# Mutating an antibody against a bacterial toxin-antitoxin protein

The binder covers a strand near the target's N-terminus and the helical surface that follows, where positive charges lie beside hydrophobic and polar side chains. The target is a bacterial cytotoxic translational repressor of a toxin-antitoxin stability system, and the binder is an antibody Fv. All structures and effects described here are computed predictions rather than measurements.

Target sequence: MKPISYTRAAIKALQRMPANTSARIVGKIEAYAADPASQANNVKALKGRDGIRLRVGDWRVIMEDGVVLAVLEIGPRGGVYE

Starting design: VH: QVQLQESGPGLVKPSETLSLTCTVSGFSINDLFWHWVRQAPGKGLEWLGVINTNGLSLYNTPFTSRLTISVDTSKNQFSLKLSSVTAADTAVYYCARDDLDDDYHWGQGTLVTVSS VL: EIVLTQSPDFQSVTPKEKVTITCRASQSVDNELHWYQQKPDQSPKLLIKHASTLLSGIPSRFSGSGSGTDFTLTINSLEAEDAATYYCQQDYSFPLTFGQGTKLEIK

Predicted complex (target, then binder):
Amino acid sequence: MKPISYTRAAIKALQRMPANTSARIVGKIEAYAADPASQANNVKALKGRDGIRLRVGDWRVIMEDGVVLAVLEIGPRGGVYE
Amino acid sequence: QVQLQESGPGLVKPSETLSLTCTVSGFSINDLFWHWVRQAPGKGLEWLGVINTNGLSLYNTPFTSRLTISVDTSKNQFSLKLSSVTAADTAVYYCARDDLDDDYHWGQGTLVTVSS
Amino acid sequence: EIVLTQSPDFQSVTPKEKVTITCRASQSVDNELHWYQQKPDQSPKLLIKHASTLLSGIPSRFSGSGSGTDFTLTINSLEAEDAATYYCQQDYSFPLTFGQGTKLEIK
């Protein structure tokens, strides 16, 4: 499984969520890190910048998938980069 | 007044598991982030990992296979287990409270020596 | 991982002089850069958070500046009690990282 990094902003967003919601989001991020194809229907490339967006229910996770999977932002639908 | 106190054996044999506990007083362990940091003698500070009570834990990359951080909210404690230790794991181990506004509060530290 | 590189590693300084310690990050950490003081056999003590915010109880001779990748800790009139090792630390991104340290001695 590829190493995962989290920005402090992403961690603060997870802290503010209900525990079951944050656990689901972390689980999907880890599933992507282990096998990106398993999340193909939930992932889109970002427009105009490097990176991808992972959808988890009503939440969006902005990541850069390099040697390390960098989790940059987590926010509700419509609150983070399209 | 928040106080953090590290405790555990000061001497651990190579290949065994280093086990430490941080006891928190003056504040509830819930809803915050709790870190472990170490410092080998004469060396710099090295972050080991963090946990909160909502099940989020993050470990520094070199330690992901050997390190477990856990929390016991009933005792207001969080713990570190580092398996398969070597002399390179000899260090002062600190626990720290992170209030999410970057006001870190540190324990006194406890020296753990890995030696036969 | 974000590498923090401090300069200098060591400095011997006359009391009442101005001291400048720099920290360079391998990528932007915005303002999530903090400064610690550590005296022998003591835990680290947070001096400055968010690059420039002085913690309560820290003497006003300490100040911090910078953003992005280049940060500076300044001691404007060094006191004997300021002899210590100074570390920068980022928490912009996990894993958290520290600079290698700057040891400050009094002449």

Numbering runs sequentially along each chain. Initially, target R8 forms salt bridges with heavy-chain D98 and D102 and light-chain D91. Each mutant is made from the incumbent, the best design so far, and only improvements carry forward.

## Light-chain Y92I

Y92I is predicted to reduce affinity relative to the starting design. The tyrosine's backbone hydrogen-bonds to that of target R8. The mutant cannot be placed reliably on the target, so contacts cannot explain the loss.

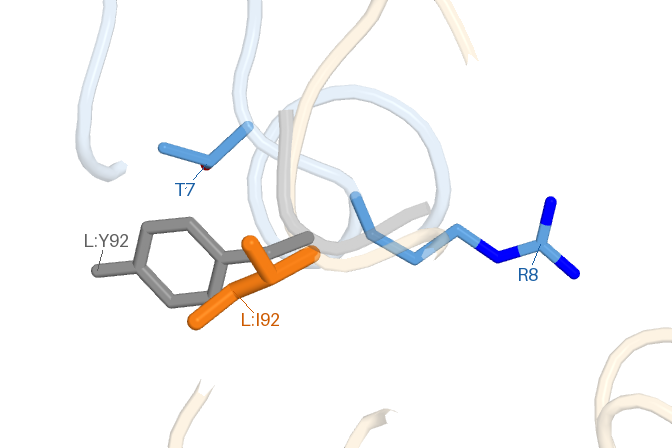
Light-chain Y92I beside target T7 and R8, with the old side chain gray, the new one orange and target residues blue. Only one of the repeated predictions is pictured each time, with dashes for its possible hydrogen bonds; the description keeps to bonds found in a majority of the models.

## Heavy-chain N54H

N54H appears to improve predicted binding, and this mutant becomes the incumbent. Both CDR-H2 side chains rest against target A19, but histidine also hydrogen-bonds to the backbone of target Q15. Its ring may bring a polar nitrogen within better reach.

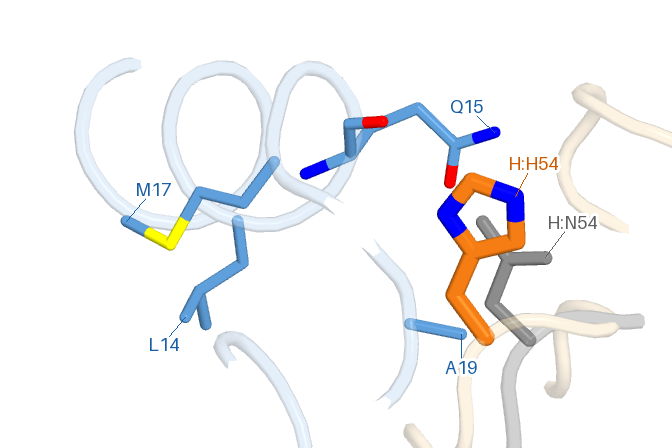
Heavy-chain N54H with target L14, Q15, M17 and A19.

## Heavy-chain L100Y and light-chain F94L

Modelled binding with L100Y and F94L seems far weaker than the incumbent's. In CDR-H3, tyrosine only grazes target K12 and Q15, losing leucine's packing and backbone bond to K12. In CDR-L3, the smaller leucine retains target I11 but loses R8. Heavy-chain H54 also loses its bond to target Q15, suggesting a wider disturbance.

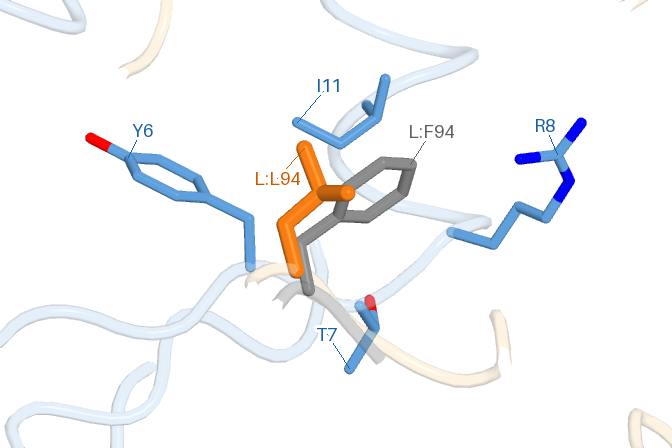
Light-chain F94L with target Y6, T7, R8 and I11.

## Light-chain L96F

When L96F is introduced, the predicted complex is weaker. Leucine makes no lasting target contact, and phenylalanine only brushes target R8. The ring may crowd neighboring residues while offering little in return.

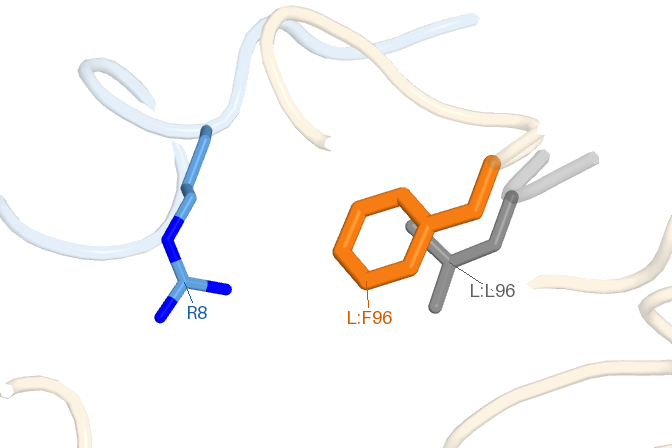
Light-chain L96F beside target R8.

## Heavy-chain T53S with light-chain E32S and S93I

Together, T53S, E32S and S93I have the predicted binding advantage over the incumbent, and all carry forward. Heavy-chain S53 hydrogen-bonds to target Q15, where threonine had no stable contact. Light-chain I93 turns serine's glancing contacts into packing against target Y6 and T7, while light-chain S32 gives up a faint contact with target R8. Either new interaction could help, but their contributions cannot be separated.

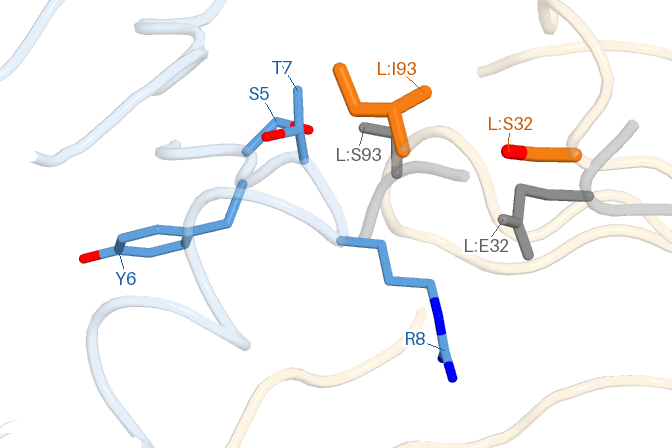
Light-chain S93I and E32S with target S5, Y6, T7 and R8.

## Heavy-chain N30S and light-chain F94Y

N30S with F94Y is predicted to preserve affinity, so the incumbent stays. Heavy-chain position 30 skims target Q15 either way. Light-chain Y94 keeps the backbone bonds to target S5 and Y6 and adds packing against Y6 and R8, without evident benefit.

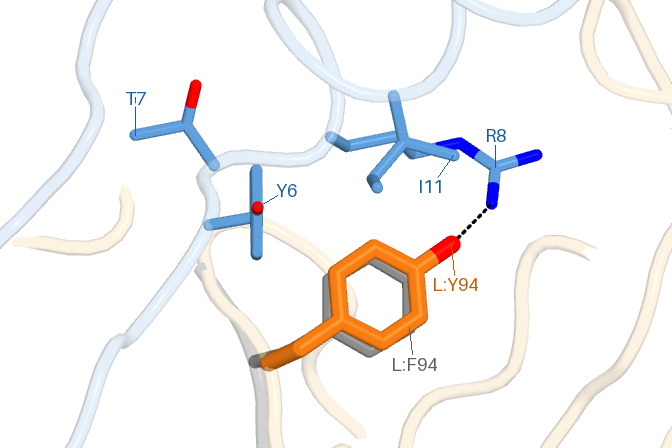
Light-chain F94Y with target Y6, T7, R8 and I11.

## Heavy-chain L58W and Y104E with light-chain D91F

L58W, Y104E and D91F appear to impair computed binding severely. Tryptophan extends leucine's packing to target L14, but target R8 loses its hydrogen bond to heavy-chain Y104 and its salt bridge to light-chain D91. Phenylalanine still lies against the arginine but cannot balance its charge, a plausible source of the loss.

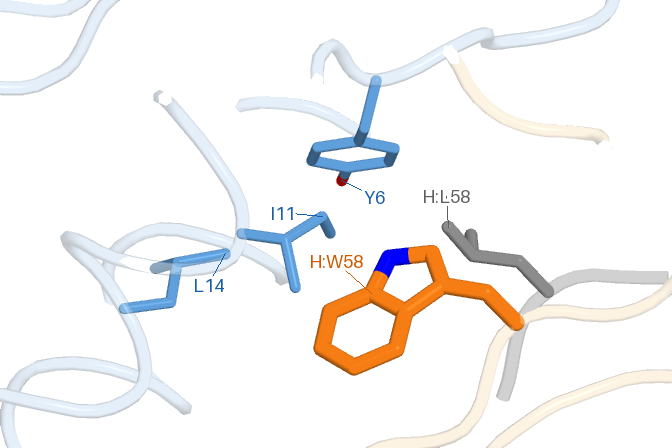
Heavy-chain L58W with target Y6, I11 and L14.

## Heavy-chain N30Y and light-chain I93M

Predicted binding with N30Y and I93M seems level with the incumbent's. Heavy-chain position 30 remains at the fringe of target Q15. Methionine keeps isoleucine's packing against target T7 but not Y6, suggesting some latitude in hydrophobic shape.

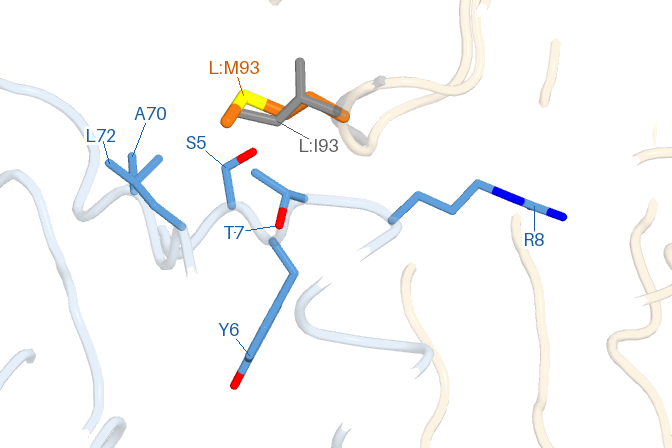
Light-chain I93M with target S5, Y6, T7, R8, A70 and L72.

## Heavy-chain D98Q and light-chain F94Y

With D98Q and F94Y, the modelled complex is about as tight as before. Tyrosine preserves the backbone bonds, while neutral glutamine drops the salt bridge to target R8, which also loses its bond to heavy-chain Y104. New interactions may compensate: light-chain S32 hydrogen-bonds to target R8, and heavy-chain D102 pairs with target K12.

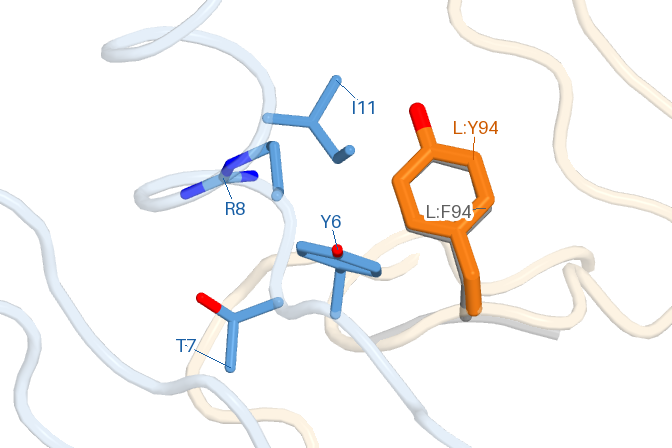
Light-chain F94Y beside target Y6, T7, R8 and I11.

## Heavy-chain S53L and light-chain Y92L

Against S53L with Y92L, the incumbent holds the predicted binding advantage. Heavy-chain L53 lacks serine's hydroxyl and loses its bonds to target Q15, and neighboring CDR-H2 contacts shift. Light-chain L92 keeps the backbone bond to target R8, although removing the aromatic ring may also matter.

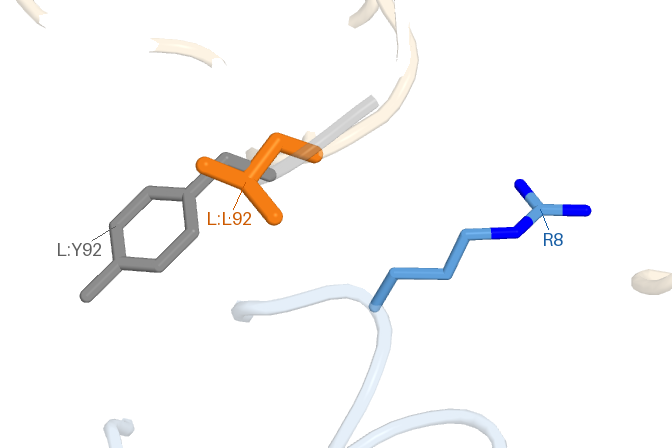
Light-chain Y92L beside target R8.

## Light-chain F94Y

F94Y alone is expected to preserve the incumbent's affinity. The backbone bonds to target S5 and Y6 persist, and packing extends from target T7 and I11 to R8. The added hydroxyl seems merely tolerated.

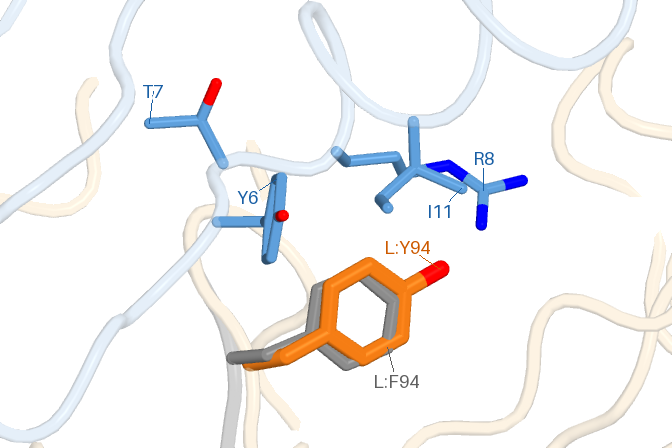
Light-chain F94Y near target Y6, T7, R8 and I11.

## Heavy-chain L100F

L100F appears to leave predicted binding essentially unchanged. Leucine's backbone bond to target K12 gives way to aromatic packing against target R8, I11, K12 and Q15. The gain and loss may cancel.

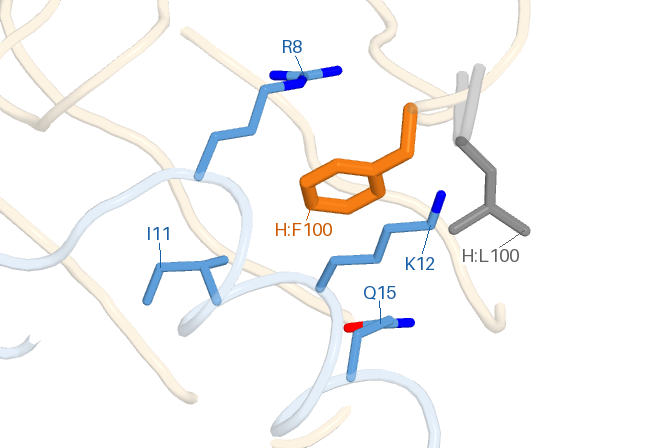
Heavy-chain L100F with target R8, I11, K12 and Q15.

## Heavy-chain D31Y and D99N with light-chain Y92D

Computed binding with D31Y, D99N and Y92D seems far weaker than the incumbent's. Heavy-chain position 31 loses its backbone bond to target Q15, and position 99 has no stable contact either way. Light-chain D92 retains the backbone bond to target R8. These contacts hardly explain so large a drop, though the missing light-chain tyrosine is again a suspect.

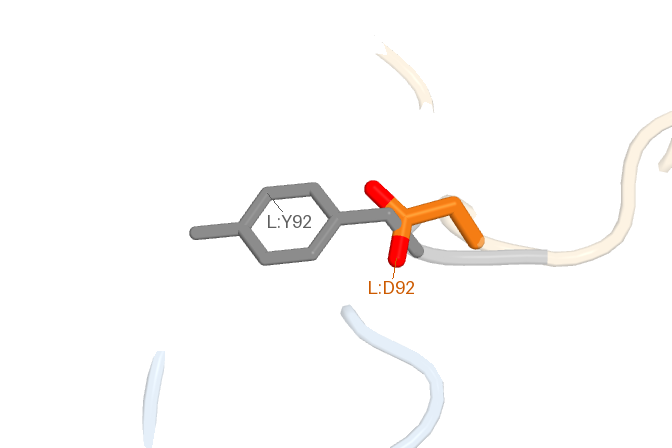
Light-chain Y92D, with no target residue close enough to draw.

## Heavy-chain L100R and light-chain F94Q

When L100R and F94Q are introduced, the predicted complex is tighter, and both carry forward. Arginine loses leucine's backbone bond to target K12 and makes no lasting contact. Glutamine sheds the packing against target T7 and I11 but keeps the backbone bonds. Heavy-chain D102 gains a salt bridge to target K12, so the benefit may be indirect, and neither mutation can be credited alone.

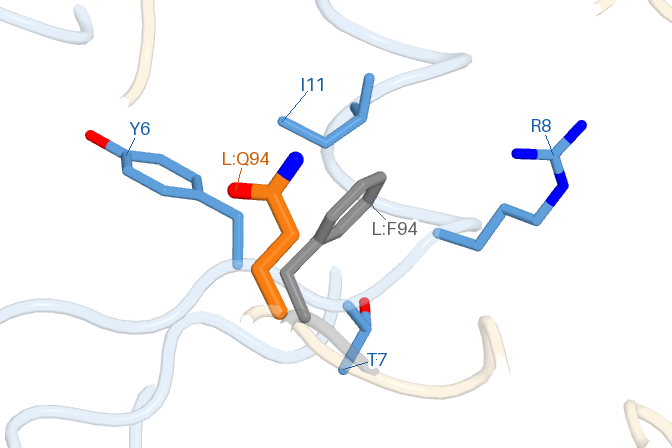
Light-chain F94Q with target Y6, T7, R8 and I11.

## Heavy-chain H54N

Between the H54N reversion and the incumbent, predicted binding favors the incumbent. Asparagine still touches target A19 and bonds to the backbone of target M17, but loses that of Q15. This supports the inference that histidine's reach matters.

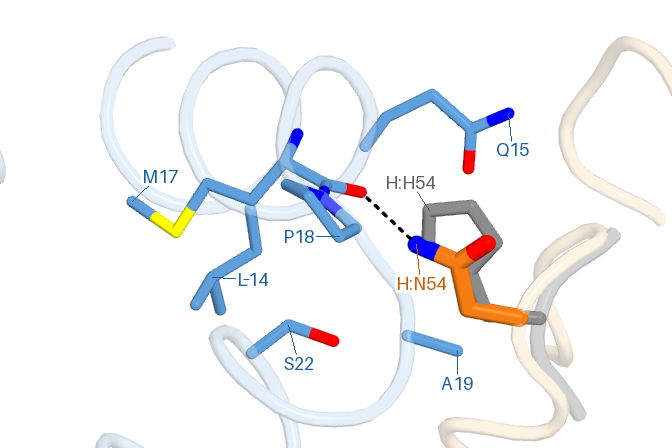
Heavy-chain H54N with target L14, Q15, M17, P18, A19 and S22.

## Heavy-chain R100F and light-chain Q94Y

R100F with Q94Y is predicted to reduce affinity relative to the incumbent. Both rings add packing, including against target R8 and I11. However, heavy-chain D102 loses its salt bridge to target K12, and heavy-chain H54 its bond to target Q15. Those polar interactions may outweigh the added packing.

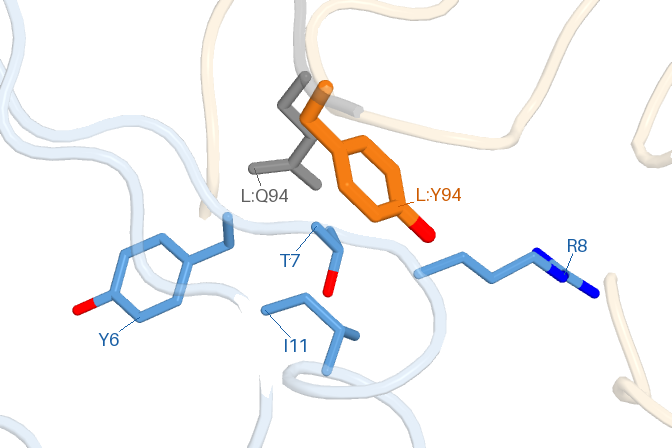
Light-chain Q94Y with target Y6, T7, R8 and I11.

## What this target wants from a binder

The best design carries heavy-chain T53S, N54H and L100R with light-chain E32S, S93I and F94Q. It is predicted to bind far better than the start, with a confidently modelled interface.

Final design: VH: QVQLQESGPGLVKPSETLSLTCTVSGFSINDLFWHWVRQAPGKGLEWLGVINSHGLSLYNTPFTSRLTISVDTSKNQFSLKLSSVTAADTAVYYCARDDRDDDYHWGQGTLVTVSS VL: EIVLTQSPDFQSVTPKEKVTITCRASQSVDNSLHWYQQKPDQSPKLLIKHASTLLSGIPSRFSGSGSGTDFTLTINSLEAEDAATYYCQQDYIQPLTFGQGTKLEIK

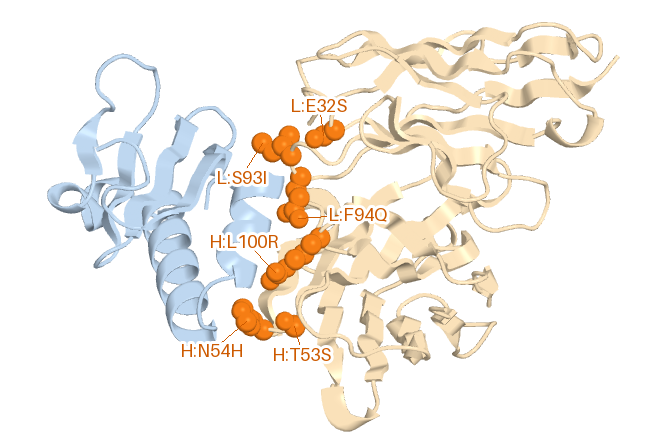
The final complex, with the target pale blue, the binder pale orange and side chains that differ from the start as orange spheres.

The predictions favor acidic and polar partners around target R8: light-chain D91 and heavy-chain D98, D102 and Y104, with D102 also reaching target K12. Heavy-chain D98 seems replaceable in at least one combination. Around target Q15, they favor hydrogen bonding from heavy-chain N52, S53 and H54. Heavy-chain F33, L56 and L58 supply hydrophobic cover for target Y6, I11, L14 and V26.

Light-chain positions 92 and 94 hold the target's strand and adjoining residues through backbone bonds. Here the predictions favor tyrosine at 92, a hydrophobic residue at 93, and glutamine at 94 when paired with heavy-chain R100. They argue against replacing light-chain Y92, placing phenylalanine at light-chain position 96, or adding bulk at the expense of the polar network around target R8, K12 and Q15.